# A nanobody against ribosomal protein bL28

The nanobody covers a surface of bacterial large ribosomal subunit protein bL28 where an arginine-rich stretch of strand lies beside the C-terminal helix. The helix offers a patch of leucines flanked by lysines. All structures and outcomes here come from computation, and none has been measured.

Target sequence: MAQVCEFTGIRPLKGNQVSHANNKTRTRQNPNMRSKRFFIPELNRTVRVRVTSNAMRTIDKLGGFSQALLRGNSKNFSHKLQLLRKALQN

Starting nanobody: QVQLVESGGGLVQAGGSLRLSCAASGSTSGAIFEGWYRQAPGKQRELVAAILINGSIDYADSVKGRFTLSRDNAKNTVYLQMNSLKPEDTAVYYCNVLLDTDYWGQGTQVTVSS

A model of the two together, with the target as the first chain:
């Protein structure tokens, strides 16, 4: 499910999509969805995570990616983030 | 790049056993997790079993006691031993390794007939 924010679970909405000329397949976009790299000091690892701009602001507000995994609403996380959270809670 | 090659799927009667293998064609050293997901028709992909970077193994409740995940470091291969198989275990099983990003196998079909 490539077009869902892994942190917030926000699904693609057509309101922000820009149609491709002469292409009948529409790409779904949530606002400013990006693949971002996050360093996890506790694991000494970097991961790539697909997130919206809103998720980035929330992650920063929570004190960085590791804290966001521990303090965020895990029911909205992708399976990858749920496993990362579990690895951090050890 | 890492390529994952699954094997060991097939058709088996309820109560039977299968062993799935996932051989990696590149270094998986330092993986955050490696293991198996499955997806039955009409259902979302779900975790079956994973080895986490801290060494612990996480199993889905539905497979605990029946499935065993193990790793052969010399062969760079992860195994899923599936015993006491039930029709509910019928699914495509996907090998997954998380390094900096996800790597997935193409999937292997497991069909359990009653």

Numbering is sequential along each chain, without an antibody scheme. Each step makes substitutions in the running best, initially the starting nanobody.

## The strand edge and the helix lysines

Step 1, N54→L + L98→I + D100→Y, is strongly disfavored by the calculation. Beforehand, CDR2's N54 rests against target N90, while in CDR3, L98 lies on target K80 and L84 and D100 pairs its backbone with target R48. The variant cannot be placed reliably, so no single substitution can be blamed.

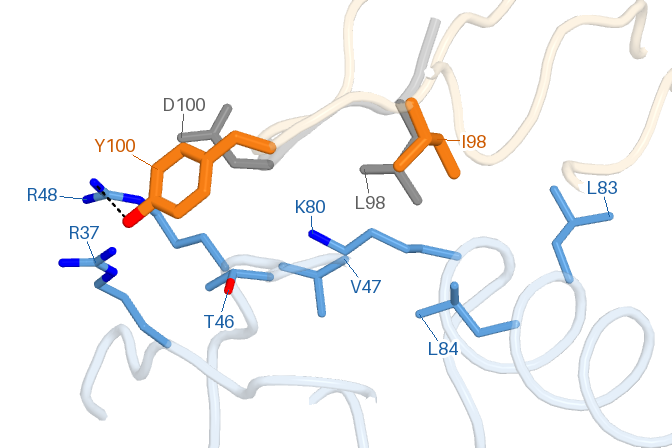
D100→Y and L98→I near target R48, K80 and L84, with old side chains gray, new ones orange and target residues blue. Dashes in these pictures mark polar contacts in a single prediction; the text follows the consensus of the predictions, so the two can differ.

In step 2, D102→N, computed binding goes down. This CDR3 aspartate forms a salt bridge with target K80, which asparagine only grazes. The two side chains are similar in size, so the lost charge is the likely cause.

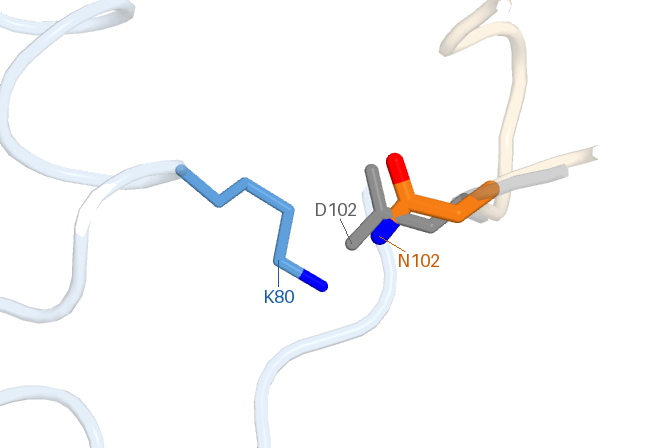
D102→N beside target K80.

Step 3, D58→E, is predicted to stabilize the complex and is carried forward. Both CDR2 side chains lie against target K86. The aspartate's salt bridge is missing from this glutamate model, although later models of E58 show one. Extra reach may help, but the contacts do not establish why.

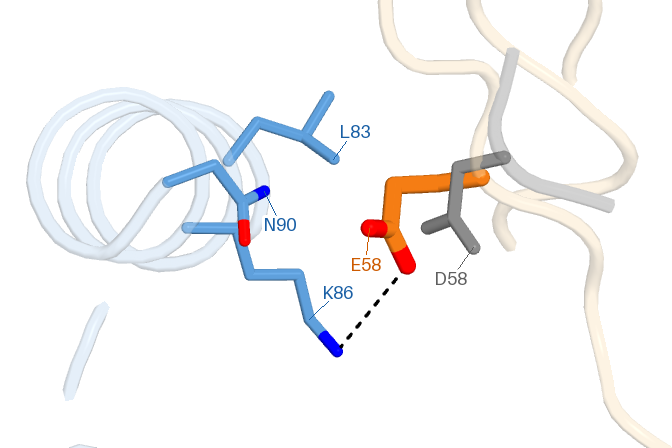
D58→E with target L83, K86 and N90.

Step 4, F33→Y + D100→E, is favored by the calculation and becomes the running best. In CDR1, Y33 stays on target L83 but leaves K80. E100 keeps the backbone bond to target R48, adds a salt bridge to R37 and touches T46, while binder T101 settles against R48. The longer acid plausibly reaches a charge that aspartate cannot, though neither substitution is tested alone.

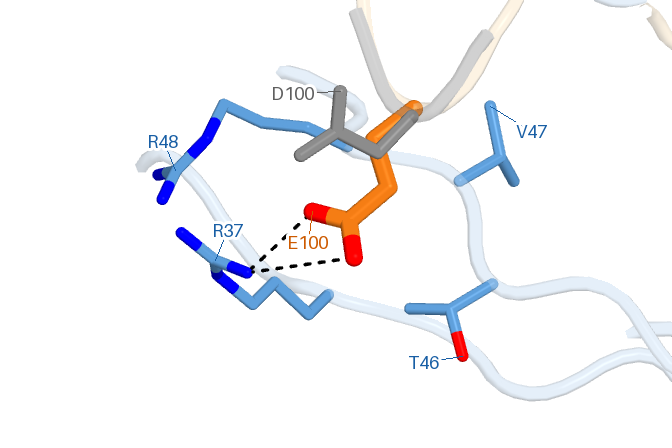
D100→E with target R37, T46, V47 and R48.

With G30→S + E58→D + E100→D in step 5, computed binding falls sharply. CDR1's S30 preserves a backbone hydrogen bond to target R45, and D58 still pairs with target K86. D100 loses target R37 and T46, binder T101 leaves target R48, and binder L52 leaves target A87. Shortening the acids probably undoes the earlier gains, but serine may also contribute.

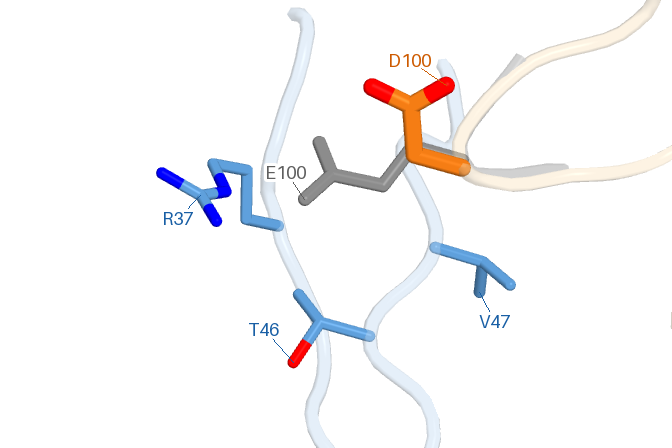
E100→D with target R37, T46 and V47.

## The leucine patch and its borders

Step 6, G30→P + I32→V + E58→Y, leaves computed binding about the same and is not kept. P30 retains the bond to target R45, while the smaller V32 stays on R45 but loses target L84. Y58 still lies on target K86, trading the salt bridge for contact with L83. Gains and losses may cancel.

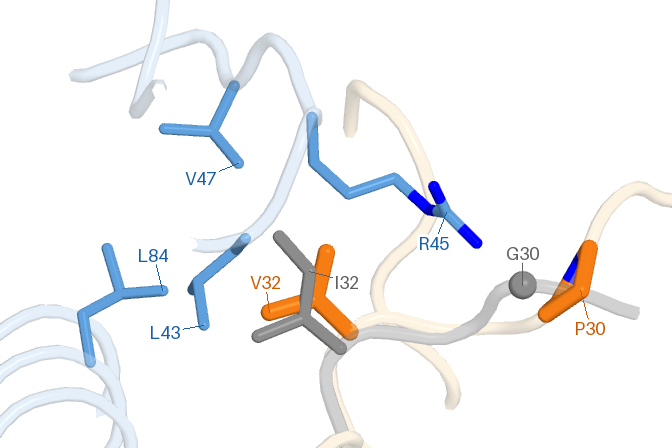
I32→V and G30→P with target L43, R45, V47 and L84.

Step 7, Y33→R + L52→V + L98→M, is predicted to destabilize the complex severely. All three original residues meet the target helix: Y33 at L83, L52 at K86 and A87, and L98 at K80 and L84. No dependable arrangement emerges for the variant. An arginine would plausibly be ill suited to a leucine patch bordered by lysines.

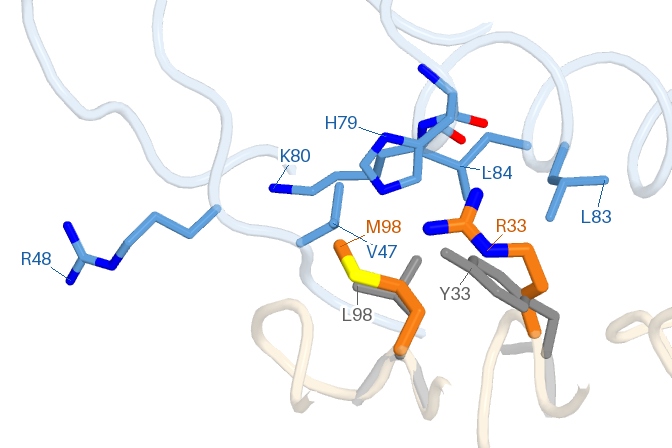
Y33→R and L98→M laid onto the earlier design's pose, near target K80, L83 and L84.

The calculation is essentially indifferent to step 8, N54→S + L99→M, and the running best stands. Serine gives up N54's hydrogen bond to the backbone of target A87 and only brushes N90. CDR3 position 99 hardly reaches target T46 and V47 with either side chain, which may explain its tolerance.

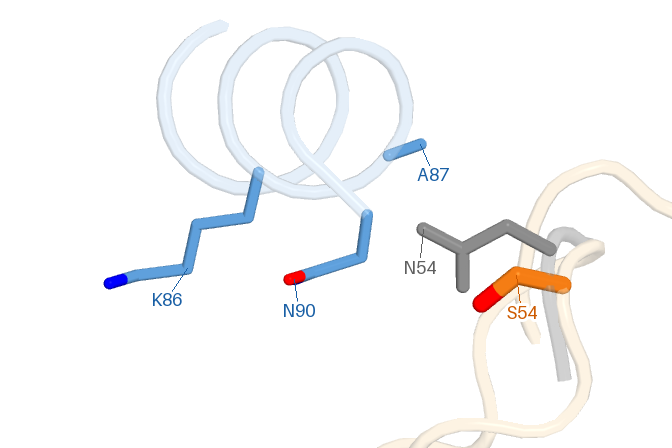
N54→S with target K86, A87 and N90.

Step 9, Y33→P + L99→V, sends computed binding far down. The variant's position on the target is uncertain. Proline removes the ring that covers target L83 and may distort the end of CDR1, making it a likelier cause than the change at the lightly engaged position 99.

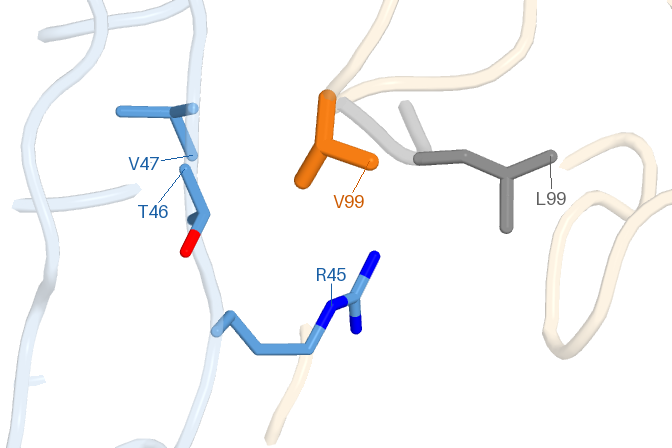
L99→V beside target R45, T46 and V47.

Step 10, L52→R + S56→M + E58→P, is heavily disfavored by the calculation. In the running best, L52 covers target K86 and A87, E58 pairs with K86, and S56 has no consistent partner. The variant yields no trustworthy complex, perhaps because CDR2 loses an acid and gains a positive charge beside that lysine.

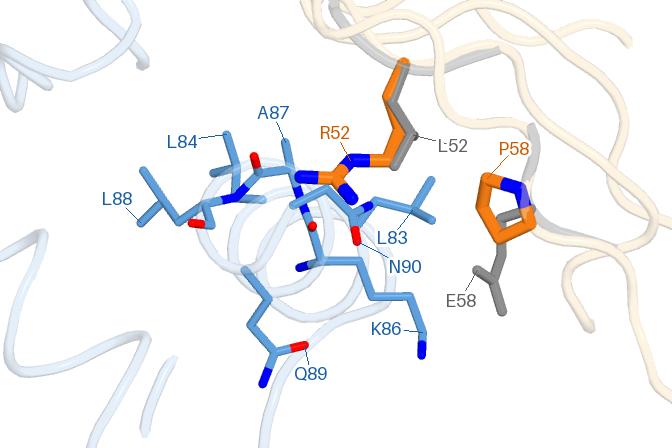
L52→R and E58→P laid onto the earlier design's pose, near target L83, K86 and A87.

For step 11, I32→V + Y33→S + I53→E, the prediction is a much less stable complex. The substitutions trim or replace side chains that cover target R45 and L84 (I32), L83 (Y33), and L43 and R45 (I53). New contacts cannot be assigned. Since V32 is tolerated in step 6, the polar replacements at 33 and 53 are the stronger suspects.

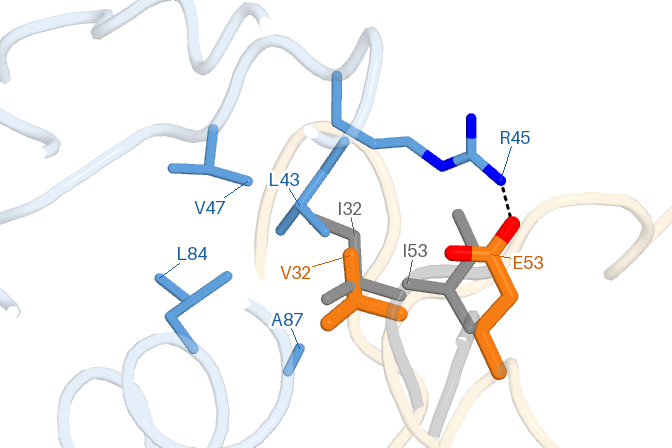
I32→V and I53→E with target L43, R45 and L84.

## The charged rim and the end of the helix

Computed binding drops steeply in step 12, E58→K + T101→M. Lysine replaces the acid paired with target K86, and methionine replaces the threonine resting on target R48. Repulsion from K86 is a reasonable inference, although there is no reliable model of the variant to confirm it.

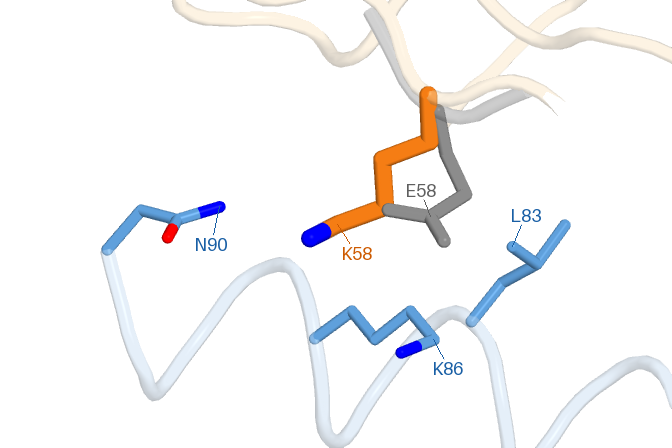
E58→K laid onto the earlier design's pose, with target L83, K86 and N90.

In step 13, G30→R + N54→K + D102→E, computed binding goes up, and all three are carried forward. R30 keeps the backbone bond to target R45, lies against that residue despite their like charges, and adds a hydrogen bond to the backbone of target N44. K54 bonds to the backbone of target L88 instead of A87 and touches N90, whose backbone now bonds to binder S56. E102 contacts target K80 without the former salt bridge. Long donors reaching the target backbone may supply the gain, but the substitutions are not separated.

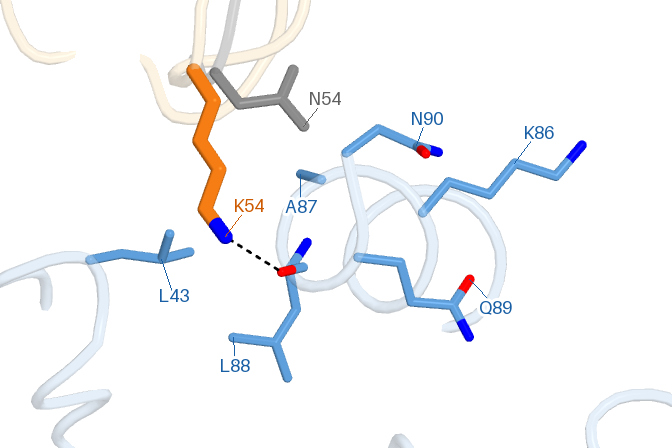
N54→K with target A87, L88, Q89 and N90.

Step 14, E58→R + E100→K, is predicted to destabilize the complex greatly. R58 puts a positive charge beside target K86 where there was a salt bridge. K100 keeps only the backbone pairing with target R48, losing salt bridges to R37 and R48 and contact with T46 and V47. Framework residues Y37 and L47 also leave target L83. Reversing two charges against a basic surface is the likely explanation.

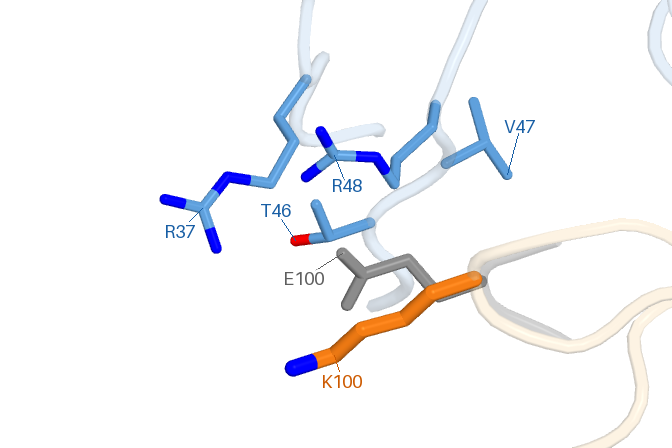
E100→K with target R37, T46, V47 and R48.

The calculation disfavors step 15, L52→D + E102→Y. L52 spans target L83, K86 and A87, whereas aspartate scarcely reaches K86, and binder Y37, L47 and A50 all lose L83. Y102 stays on target K80 and adds a hydrogen bond to H79. Position 52 appears to need nonpolar bulk more than a charge complementary to the nearby lysine.

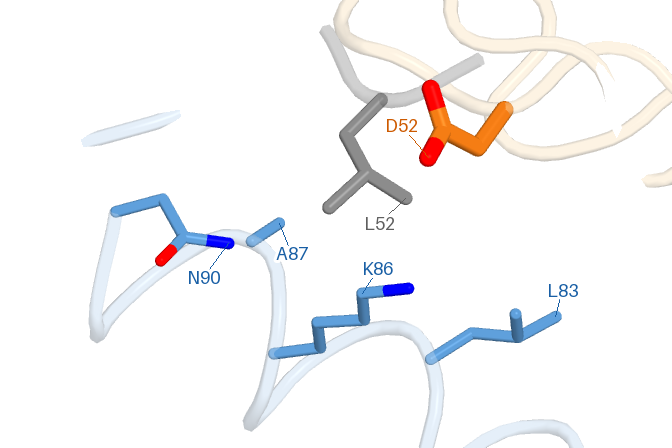
L52→D with target L83, K86, A87 and N90.

Step 16 makes E102→Y alone, and computed binding goes down. Tyrosine still touches target K80 and now bonds to its backbone, but binder K54 and S56 lose their hydrogen bonds to the target's C-terminal end. Together with step 2, this suggests that a negative charge near K80 helps even without a close salt bridge. It also means that L52→D cannot take all the blame for step 15.

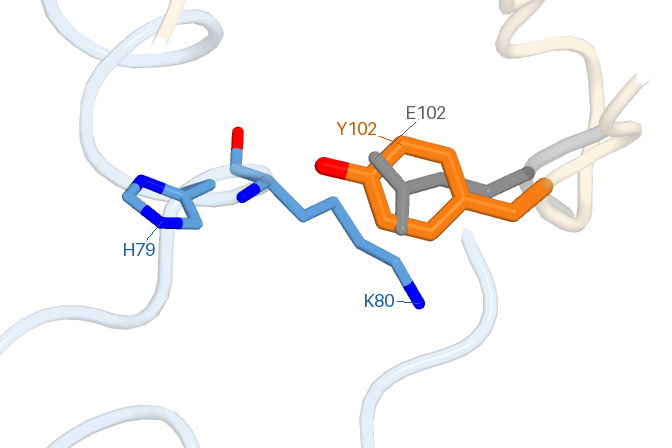
E102→Y beside target H79 and K80.

## The interface as a whole

The overall best is the design from step 13, which the calculation strongly favors over the start. It carries G30→R + F33→Y + N54→K + D58→E + D100→E + D102→E, and its interface is modelled with confidence.

Final nanobody: QVQLVESGGGLVQAGGSLRLSCAASGSTSRAIYEGWYRQAPGKQRELVAAILIKGSIEYADSVKGRFTLSRDNAKNTVYLQMNSLKPEDTAVYYCNVLLETEYWGQGTQVTVSS

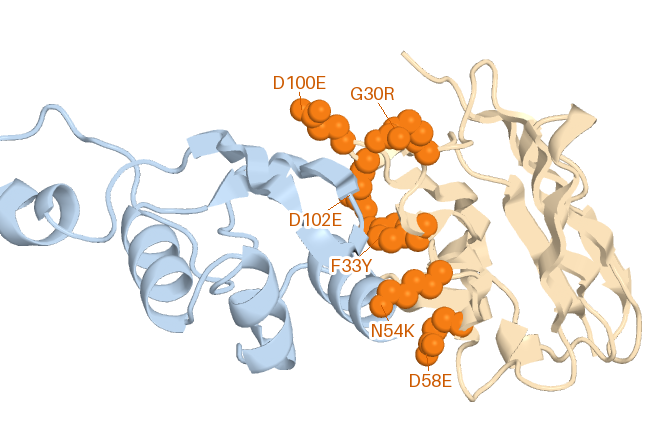
The final complex, with the target pale blue, the binder pale orange and side chains that differ from the start as orange spheres.

The predictions favor a nonpolar center with acids around it. Binder I32, Y33, L52, I53 and L98, helped by Y37, L47 and A50, cover the target helix and the neighboring L43, R45 and V47. Glutamates suit binder position 58 opposite target K86 and position 100 opposite target R37 and R48, and position 102 prefers an acid near target K80. At binder positions 30 and 54, long basic side chains are accommodated where they can donate hydrogen bonds to the target backbone.

The calculations argue against positive charges at binder 58 and 100 and against losing the acid at 102. They also disfavor giving up the aromatic ring at 33 or placing charges at 52 and 53. Of these warnings, only the one at 102 rests on substitutions tested alone.